# Side-chain edits to a minibinder against a PilZ domain protein

The target was a PilZ domain-containing protein from unclassified Candidatus Omnitrophota.

Target sequence: MEERRKFVRLDTRLQMQCTVLPTGTTKATVSKDIGGGGICLFSDKPLTAGTRVQVAMKLPDKEQPVNFVGEVVGCDQYEVIGKAERQHSIEAGVRFVEISPQDRDAVMQYVILQMKSPGP

Starting binder: MTLAEKAEKILETMMKIQDKKLEKLEEYAKKGKISQQTVDLAQVMFEKKDYKFEQFIEELKKEEAQ

Computed backbone of the complex, before any changes:
């Protein structure tokens, strides 16, 4: 098999600002998971695969946010239980397209540090 | 063979060695000798090493393109 190994993903809720390109509409959201190749984020609307996004993601131990351009690779929509009206949770997978080496290293380092400190 | 092409082959060899190490670590996790978190940590550390080596290869390609 000549396939590349998938990146490890850390299930974590990191705050971020997401701007759908080229419209420039910016929304606050949170991650579902992160890894060395990209992230999964929650969205209020379905995003078409191929959509470009500009993301500023806050890491707890870093003063400046991580910034990248990503591409939506897919979207999953889930129904939210417990309301009289139907509500949906939307998860969008985003791969890194443009990210500085320093910021990509910061993401990988954060994943490593969180895995080394699994409690409480 | 260019220096960049040699470095790409070294990276491929590194990744094959990493895969074999991860296979052995997965066997230990199945036996309960280590946690799955330990295996995942090793994989993330390999991913970071690979990324740094890829950056090195890209610099070699830039120099060779002149």
């Amino acid at each position: 098999m000549e396939e590349r190994r998938k990146f490890v993903r850390l299930d974590t809720r990191l705050q971020m600002q997401c701007t759908v390109l080229p419209t420039g509409t910016t929304k606050a959201t949170v991650s579902k998971d992160i890894g060395g190749g990209g992230i999964c984020l929650f969205s209020d609307k379905p995003l078409t695969a191929g959509t470009r996004v500009q993301v500023a993601m806050k890491l707890p131990d870093k003063e400046q946010p991580v910034n990248f351009v990503g591409e939506v690779v897919g979207c999953d929509q889930y129904e939210v239980i417990g309301k009289a009206e139907r509500q949906h949770s939307i998860e969008a997978g985003v791969r890194f397209v443009e990210i500085s080496p320093q910021d990509r290293d910061a993401v990988m380092q954060y994943v490593i540090l969180q895995m080394k400190s699994p409690g409480p | 063979m260019t220096l960049a092409e040699k470095a790409e082959k070294i990276l491929e060899t590194m990744m094959k060695i990493q895969d074999k190490k991860l296979e052995k670590l997965e066997e230990y996790a199945k036996k309960g000798k280590i946690s799955q978190q330990t295996v995942d940590l090793a994989q993330v550390m390999f991913e970071k090493k690979d990324y740094k080596f890829e950056q090195f290869i890209e610099e070699l390609k830039k120099e060779e393109a002149q």

All structures and changes in binding described here were computed from modelled interfaces, and none was measured.

## Contacts with the target's helix and N-terminal loop

Round 1 made the edits D19E, L41A and Y51N. On the binder's first helix, D19 formed a salt bridge with target R5. On its second, L41 rested against target I112 and K116, and Y51 against target P101, R104 and M108. The variant scored far below the starting design and could not be placed reliably on the target. Glutamate kept the charge, so the loss of two large packing side chains seemed the likelier cause.

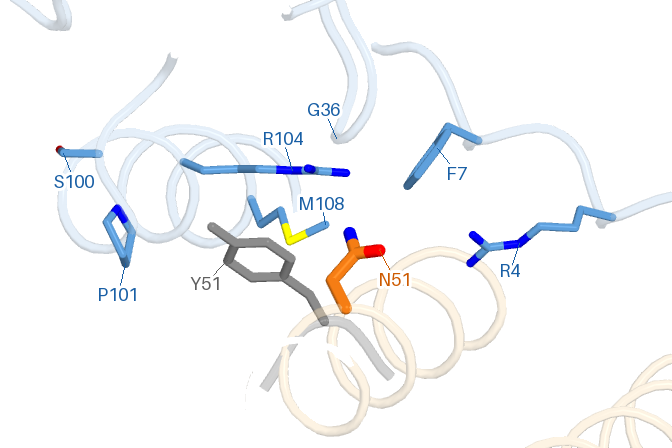
Y51N overlaid on the starting pose near target P101, R104 and M108, with the old side chain gray, the new one orange and target residues blue. Only one of the repeated predictions is pictured each time, with dashes for its possible hydrogen bonds; the text goes by what most predictions agree on, which may be fewer bonds.

Round 2 combined L22N, L41A and K48R. L22 only grazed target R5, and L41 lay on target I112 and K116. K48 paired with target D105, hydrogen-bonded to Q109 and packed against M108. Predicted affinity decreased, and the binding geometry became uncertain. Arginine preserved the positive charge, but its broad tip may have fitted differently, while alanine offered little to pack with.

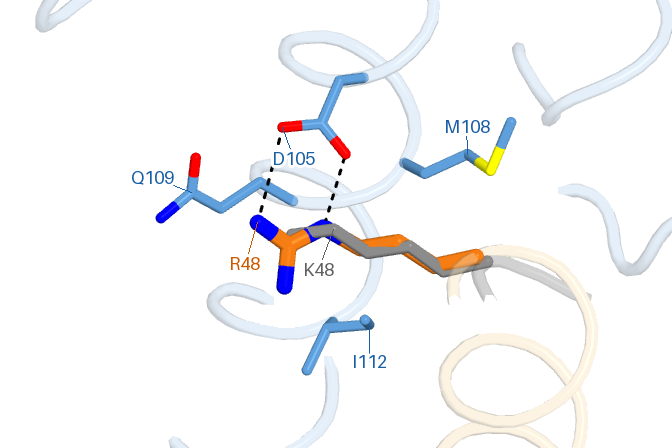
K48R beside target D105, M108, Q109 and I112.

In round 3, D40K, L41F and Y51M altered the residues touching target M115, the I112/K116 pair and the P101/R104/M108 patch, respectively. The result was far inferior by the score, with no dependable pose. Flexible methionine may have been a poor substitute for a flat ring, and the new lysine may have been repelled by target K116.

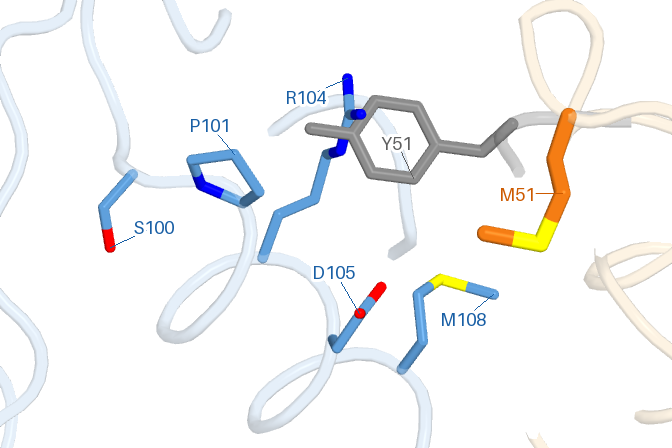
Y51M near target P101, R104 and M108.

Round 4 introduced D40N, Y51E and E54Y. D40 leaned on target M115, Y51 covered the patch around target P101, and E54 made a salt bridge with target R4. Predicted affinity decreased sharply, and no clear binding mode emerged. The ring and the acid had effectively traded places, which plausibly cost both the packing and the ion pair.

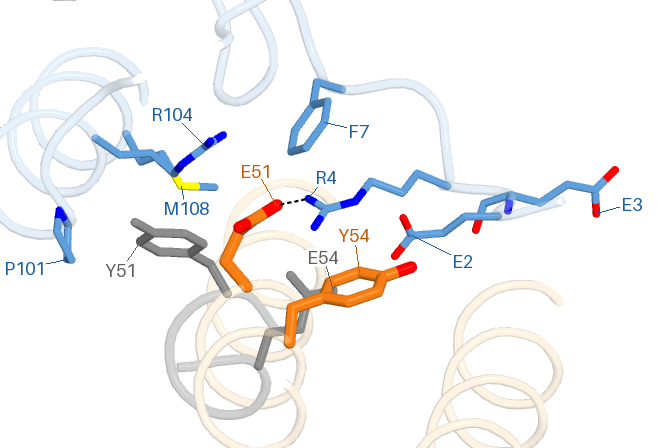
Y51E and E54Y with target R4, F7, P101, R104 and M108.

## The middle of the interface and its flanks

Round 5 tested V44I, E47Q and Y51D. V44 sat among target V8, V111, I112 and M115. E47 packed on target F7 and hydrogen-bonded to the backbone of V8, while Y51 lay over the target's P101 patch. This variant scored far below the current lead, still the starting design, and its placement was unresolved. Isoleucine may have crowded the pocket, but losing the ring at 51 or the charge at 47 could also explain the result.

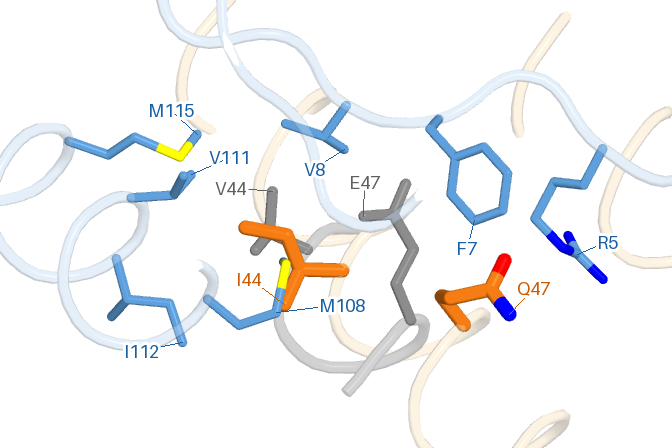
V44I and E47Q among target F7, V8, V111, I112 and M115.

Round 6 comprised Q18K, D19N and L41E. Q18 brushed target R5, D19 paired with that arginine, and L41 contacted target I112 and K116. By the score, the design was greatly inferior, and it lacked a trustworthy pose. Removing an acid and adding a base near R5 probably worked against binding, as might a carboxylate beside nonpolar I112.

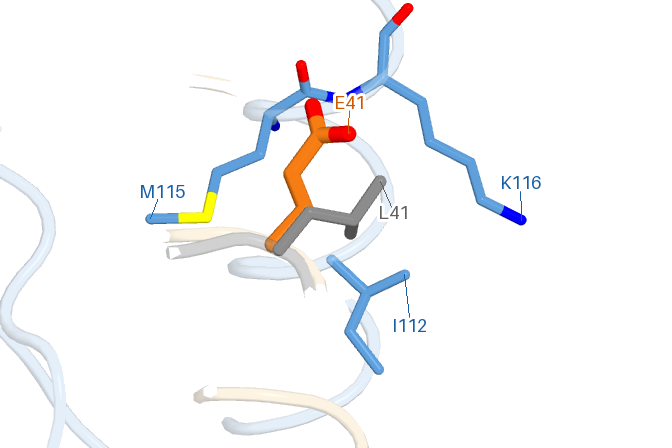
L41E overlaid on the starting pose near target I112, M115 and K116.

Three side chains were shortened in round 7 by D40A, M45T and E54D. The original residues packed on target M115, packed on target I112 and paired with target R4, respectively. The variant scored below the current lead, and its orientation was left in doubt. The shorter replacements may simply have fallen short of their partners.

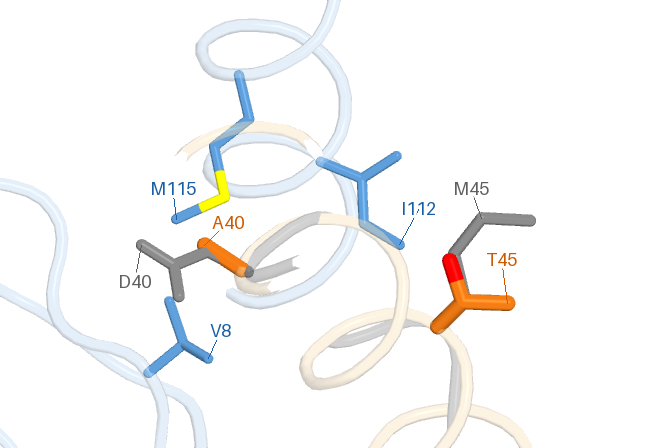
D40A and M45T near target V8, I112 and M115.

Round 8 brought together D40K, K52Y and E54D. D40 touched target M115, K52 approached target D105 only lightly, and E54 bridged to target R4. A large decrease in predicted affinity followed, again without a settled pose. Charge reversal at 40 was a possible cause, since it also featured in round 3, but it was never tested alone.

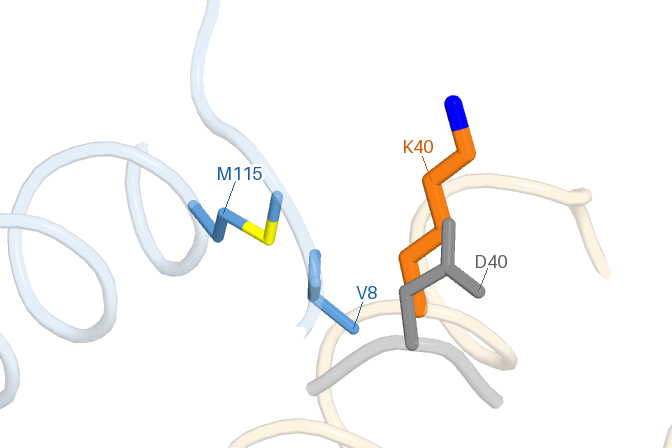
D40K beside target V8 and M115.

The edits of round 9 were E47R, K48T and E54M. E47 engaged target F7 and the V8 backbone, K48 engaged target D105, M108 and Q109, and E54 engaged target R4. The design scored well below the current lead, and no convincing complex was obtained. Removing two acids and adding an arginine probably suited the target's basic R4–R5–K6 stretch poorly, and threonine had little of lysine's reach.

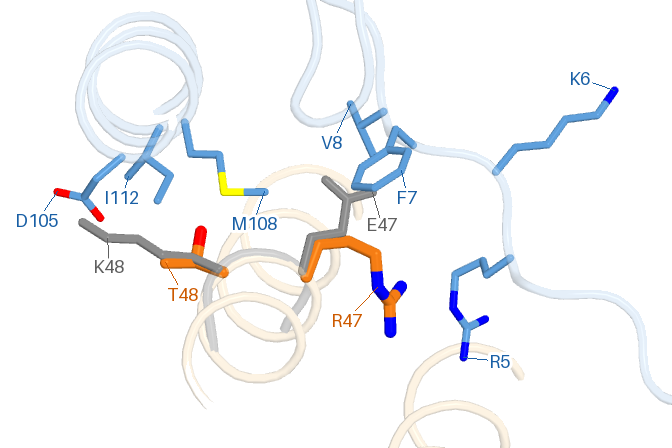
E47R and K48T overlaid on the starting pose near target F7, V8, D105 and M108.

Round 10 applied V44S, E47R and Y51L to the residues facing, in turn, the target's V8/V111/I112/M115 pocket, its F7–V8 segment and its P101 patch. It was markedly inferior by the score and could not be positioned with confidence. Serine brought a polar group to a nonpolar site, and arginine could not accept a backbone hydrogen bond as glutamate can. Leucine kept position 51 hydrophobic but lacked a flat face.

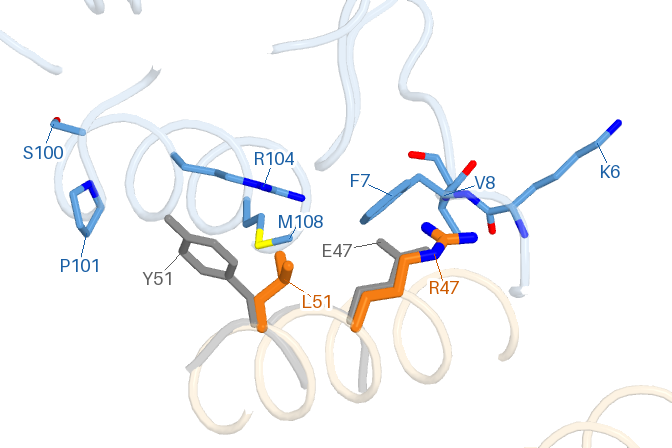
E47R and Y51L overlaid on the starting pose near target F7, V8, P101, R104 and M108.

In round 11 the edits were E47V, Y51N and Q55S. E47 held target F7 and V8, while Y51 and Q55 both touched target P101. Predicted affinity decreased steeply, leaving the pose undetermined. Valine has no side-chain group for hydrogen bonding, and the two smaller polar residues probably left P101 poorly covered.

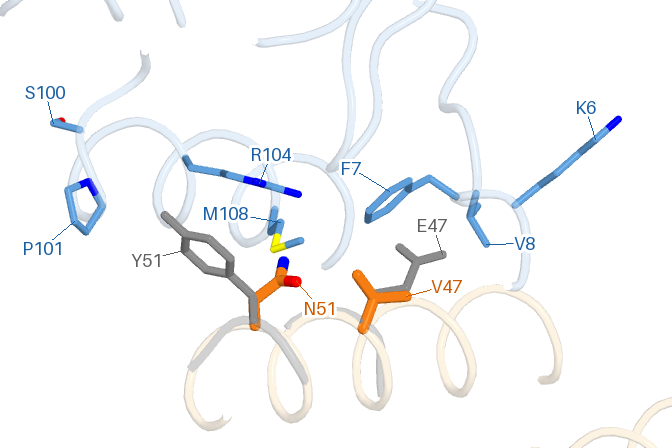
Y51N and E47V overlaid on the starting pose near target F7, V8, P101 and M108.

Round 12 joined Q37L, L41F and V44R. Q37 skimmed target P118, L41 met target I112 and K116, and V44 occupied the nonpolar pocket beside them. The variant scored far below the current lead and gave no reliable arrangement. A long, charged arginine in a site that had held valine was the most obvious suspect, although phenylalanine also added bulk nearby.

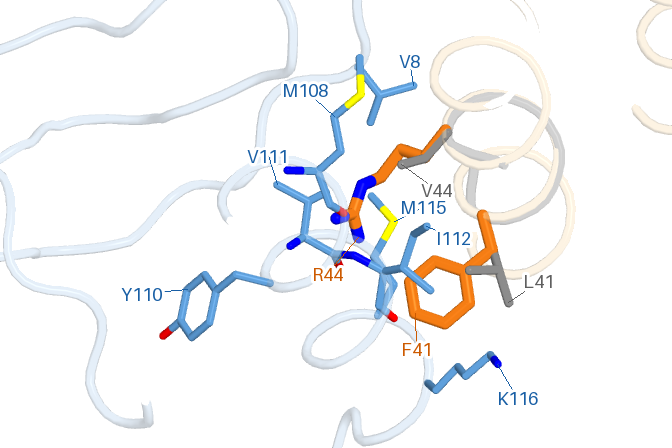
V44R and L41F overlaid on the starting pose among target V8, V111, I112, M115 and K116.

## The target helix from P101 to K116

Round 13 made E27K, V44A and Y51F. E27, on the first helix, had no consistent contact with the target. V44 packed on target V8, V111, I112 and M115, and Y51 on target P101, R104 and M108. The variant was superior by the score and became the current lead, carrying all three edits forward.

F51 kept the tyrosine's three partners, A44 only brushed the pocket, and K27 stayed clear of the target. Binder K48 lost its hydrogen bond to target Q109. The contacts did not explain the gain. Phenylalanine was, however, the first replacement at 51 to keep an aromatic ring, which suggested that the ring mattered and the hydroxyl was dispensable. Alanine may also have helped by stabilizing the binder's helix.

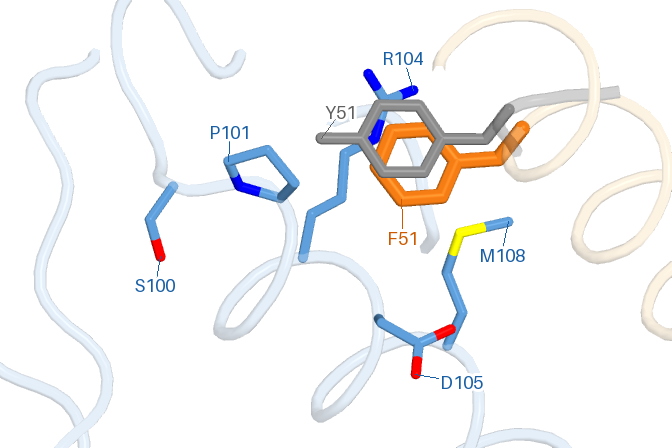
Y51F against target P101, R104, D105 and M108.

Round 14 added Q18E, M45I and K48Y. In the current lead, Q18 hydrogen-bonded to target R5 and M45 packed on target I112. K48 formed a salt bridge with target D105 and lay along M108, Q109 and I112. Predicted affinity increased greatly, and this design became the current lead.

Y48 hydrogen-bonded to target D105 and Q109 and packed against both, as well as M108 and I112. I45 maintained the contact with I112, whereas E18 barely reached R5. Binder D40 gained packing on target V8, and binder Q55 loosened from target P101. Tyrosine seemed the likeliest contributor, since its ring could cover nonpolar surface while the residue also satisfied polar partners, but no variant separated it from I45.

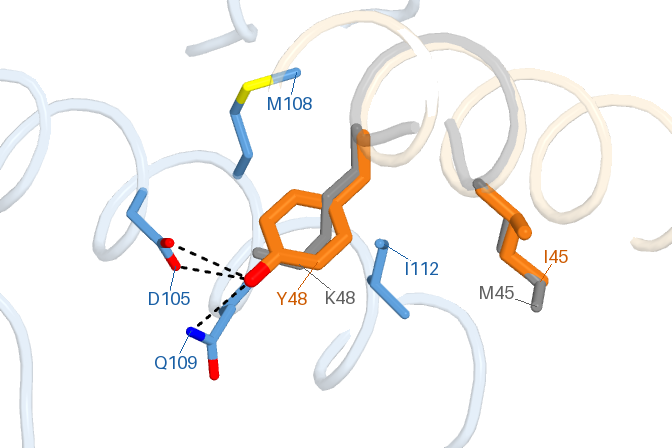
K48Y and M45I against target D105, M108, Q109 and I112.

Round 15 tried L41Q, Y48D and F51D. L41 now packed on target K116, Y48 spanned target D105 to I112, and F51 covered target P101, R104, D105 and M108. The variant scored far below the current lead, had no credible pose and was discarded. Two short acids had replaced both rings, probably uncovering M108 and repelling D105.

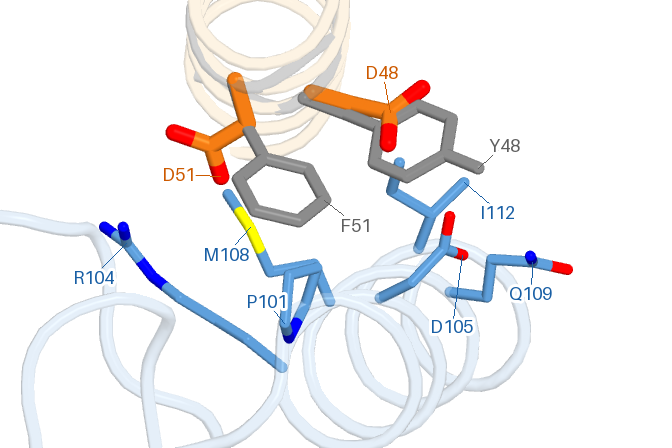
Y48D and F51D overlaid on the current lead's pose near target P101, D105, M108 and I112.

Round 16 reverted two earlier edits, through E18Q and K27E, and added Q55V. E18 grazed target R5, K27 had no regular partner, and Q55 lightly touched target P101 and D105. Predicted affinity was essentially unchanged, so the current lead was retained. Q18 and E27 made no lasting contacts, V55 just reached P101, and binder D40 lost its packing on target V8. Unless opposing effects cancelled, the edits at 18 and 27 had contributed little to the earlier gains.

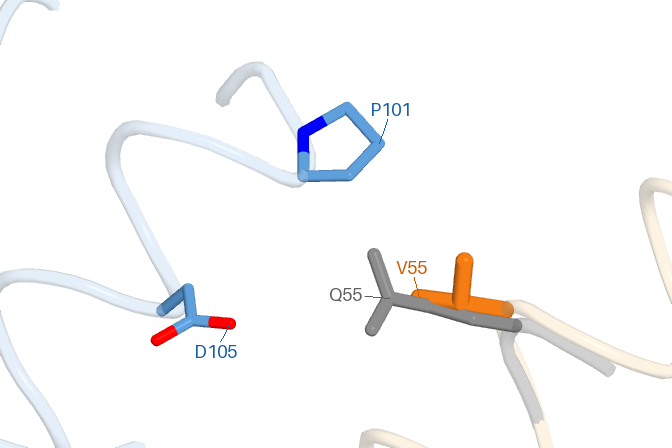
Q55V near target P101 and D105.

## The interface as a whole

The best design was that of round 14, carrying Q18E, E27K, V44A, M45I, K48Y and Y51F. It scored far above the start, and its interface was predicted with confidence.

Final binder: MTLAEKAEKILETMMKIEDKKLEKLEKYAKKGKISQQTVDLAQAIFEYKDFKFEQFIEELKKEEAQ

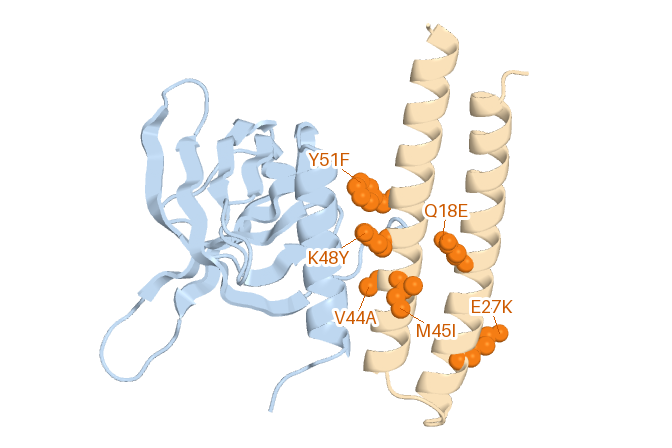
The final complex, with the target pale blue, the binder pale orange and side chains that differ from the start shown as orange spheres.

The predictions favored a binder whose second helix laid two aromatic rings along the target's helix. Position 51 suited phenylalanine over target P101, R104, D105 and M108. Position 48 suited tyrosine, packing on target M108 and I112 and hydrogen-bonding to D105 and Q109. Beside them, the favored design had a small nonpolar residue at 44, isoleucine at 45 against target I112, leucine at 41 against target K116 and aspartate at 40 against target V8 and M115.

Polar side chains secured the target's N-terminal loop. Binder Q43 and E47 hydrogen-bonded to the backbones of target K6 and V8, and binder D19 paired with target R4 and R5. On the target's helix, D105 took a salt bridge from binder K52.

The predictions disfavored designs with a nonaromatic residue at 51, a short polar one at 48, a large or polar one at 44, replacements for L41 or E47, or added positive charge near the target's basic loop. Because every round changed three residues together, these preferences remain inferences from combined edits.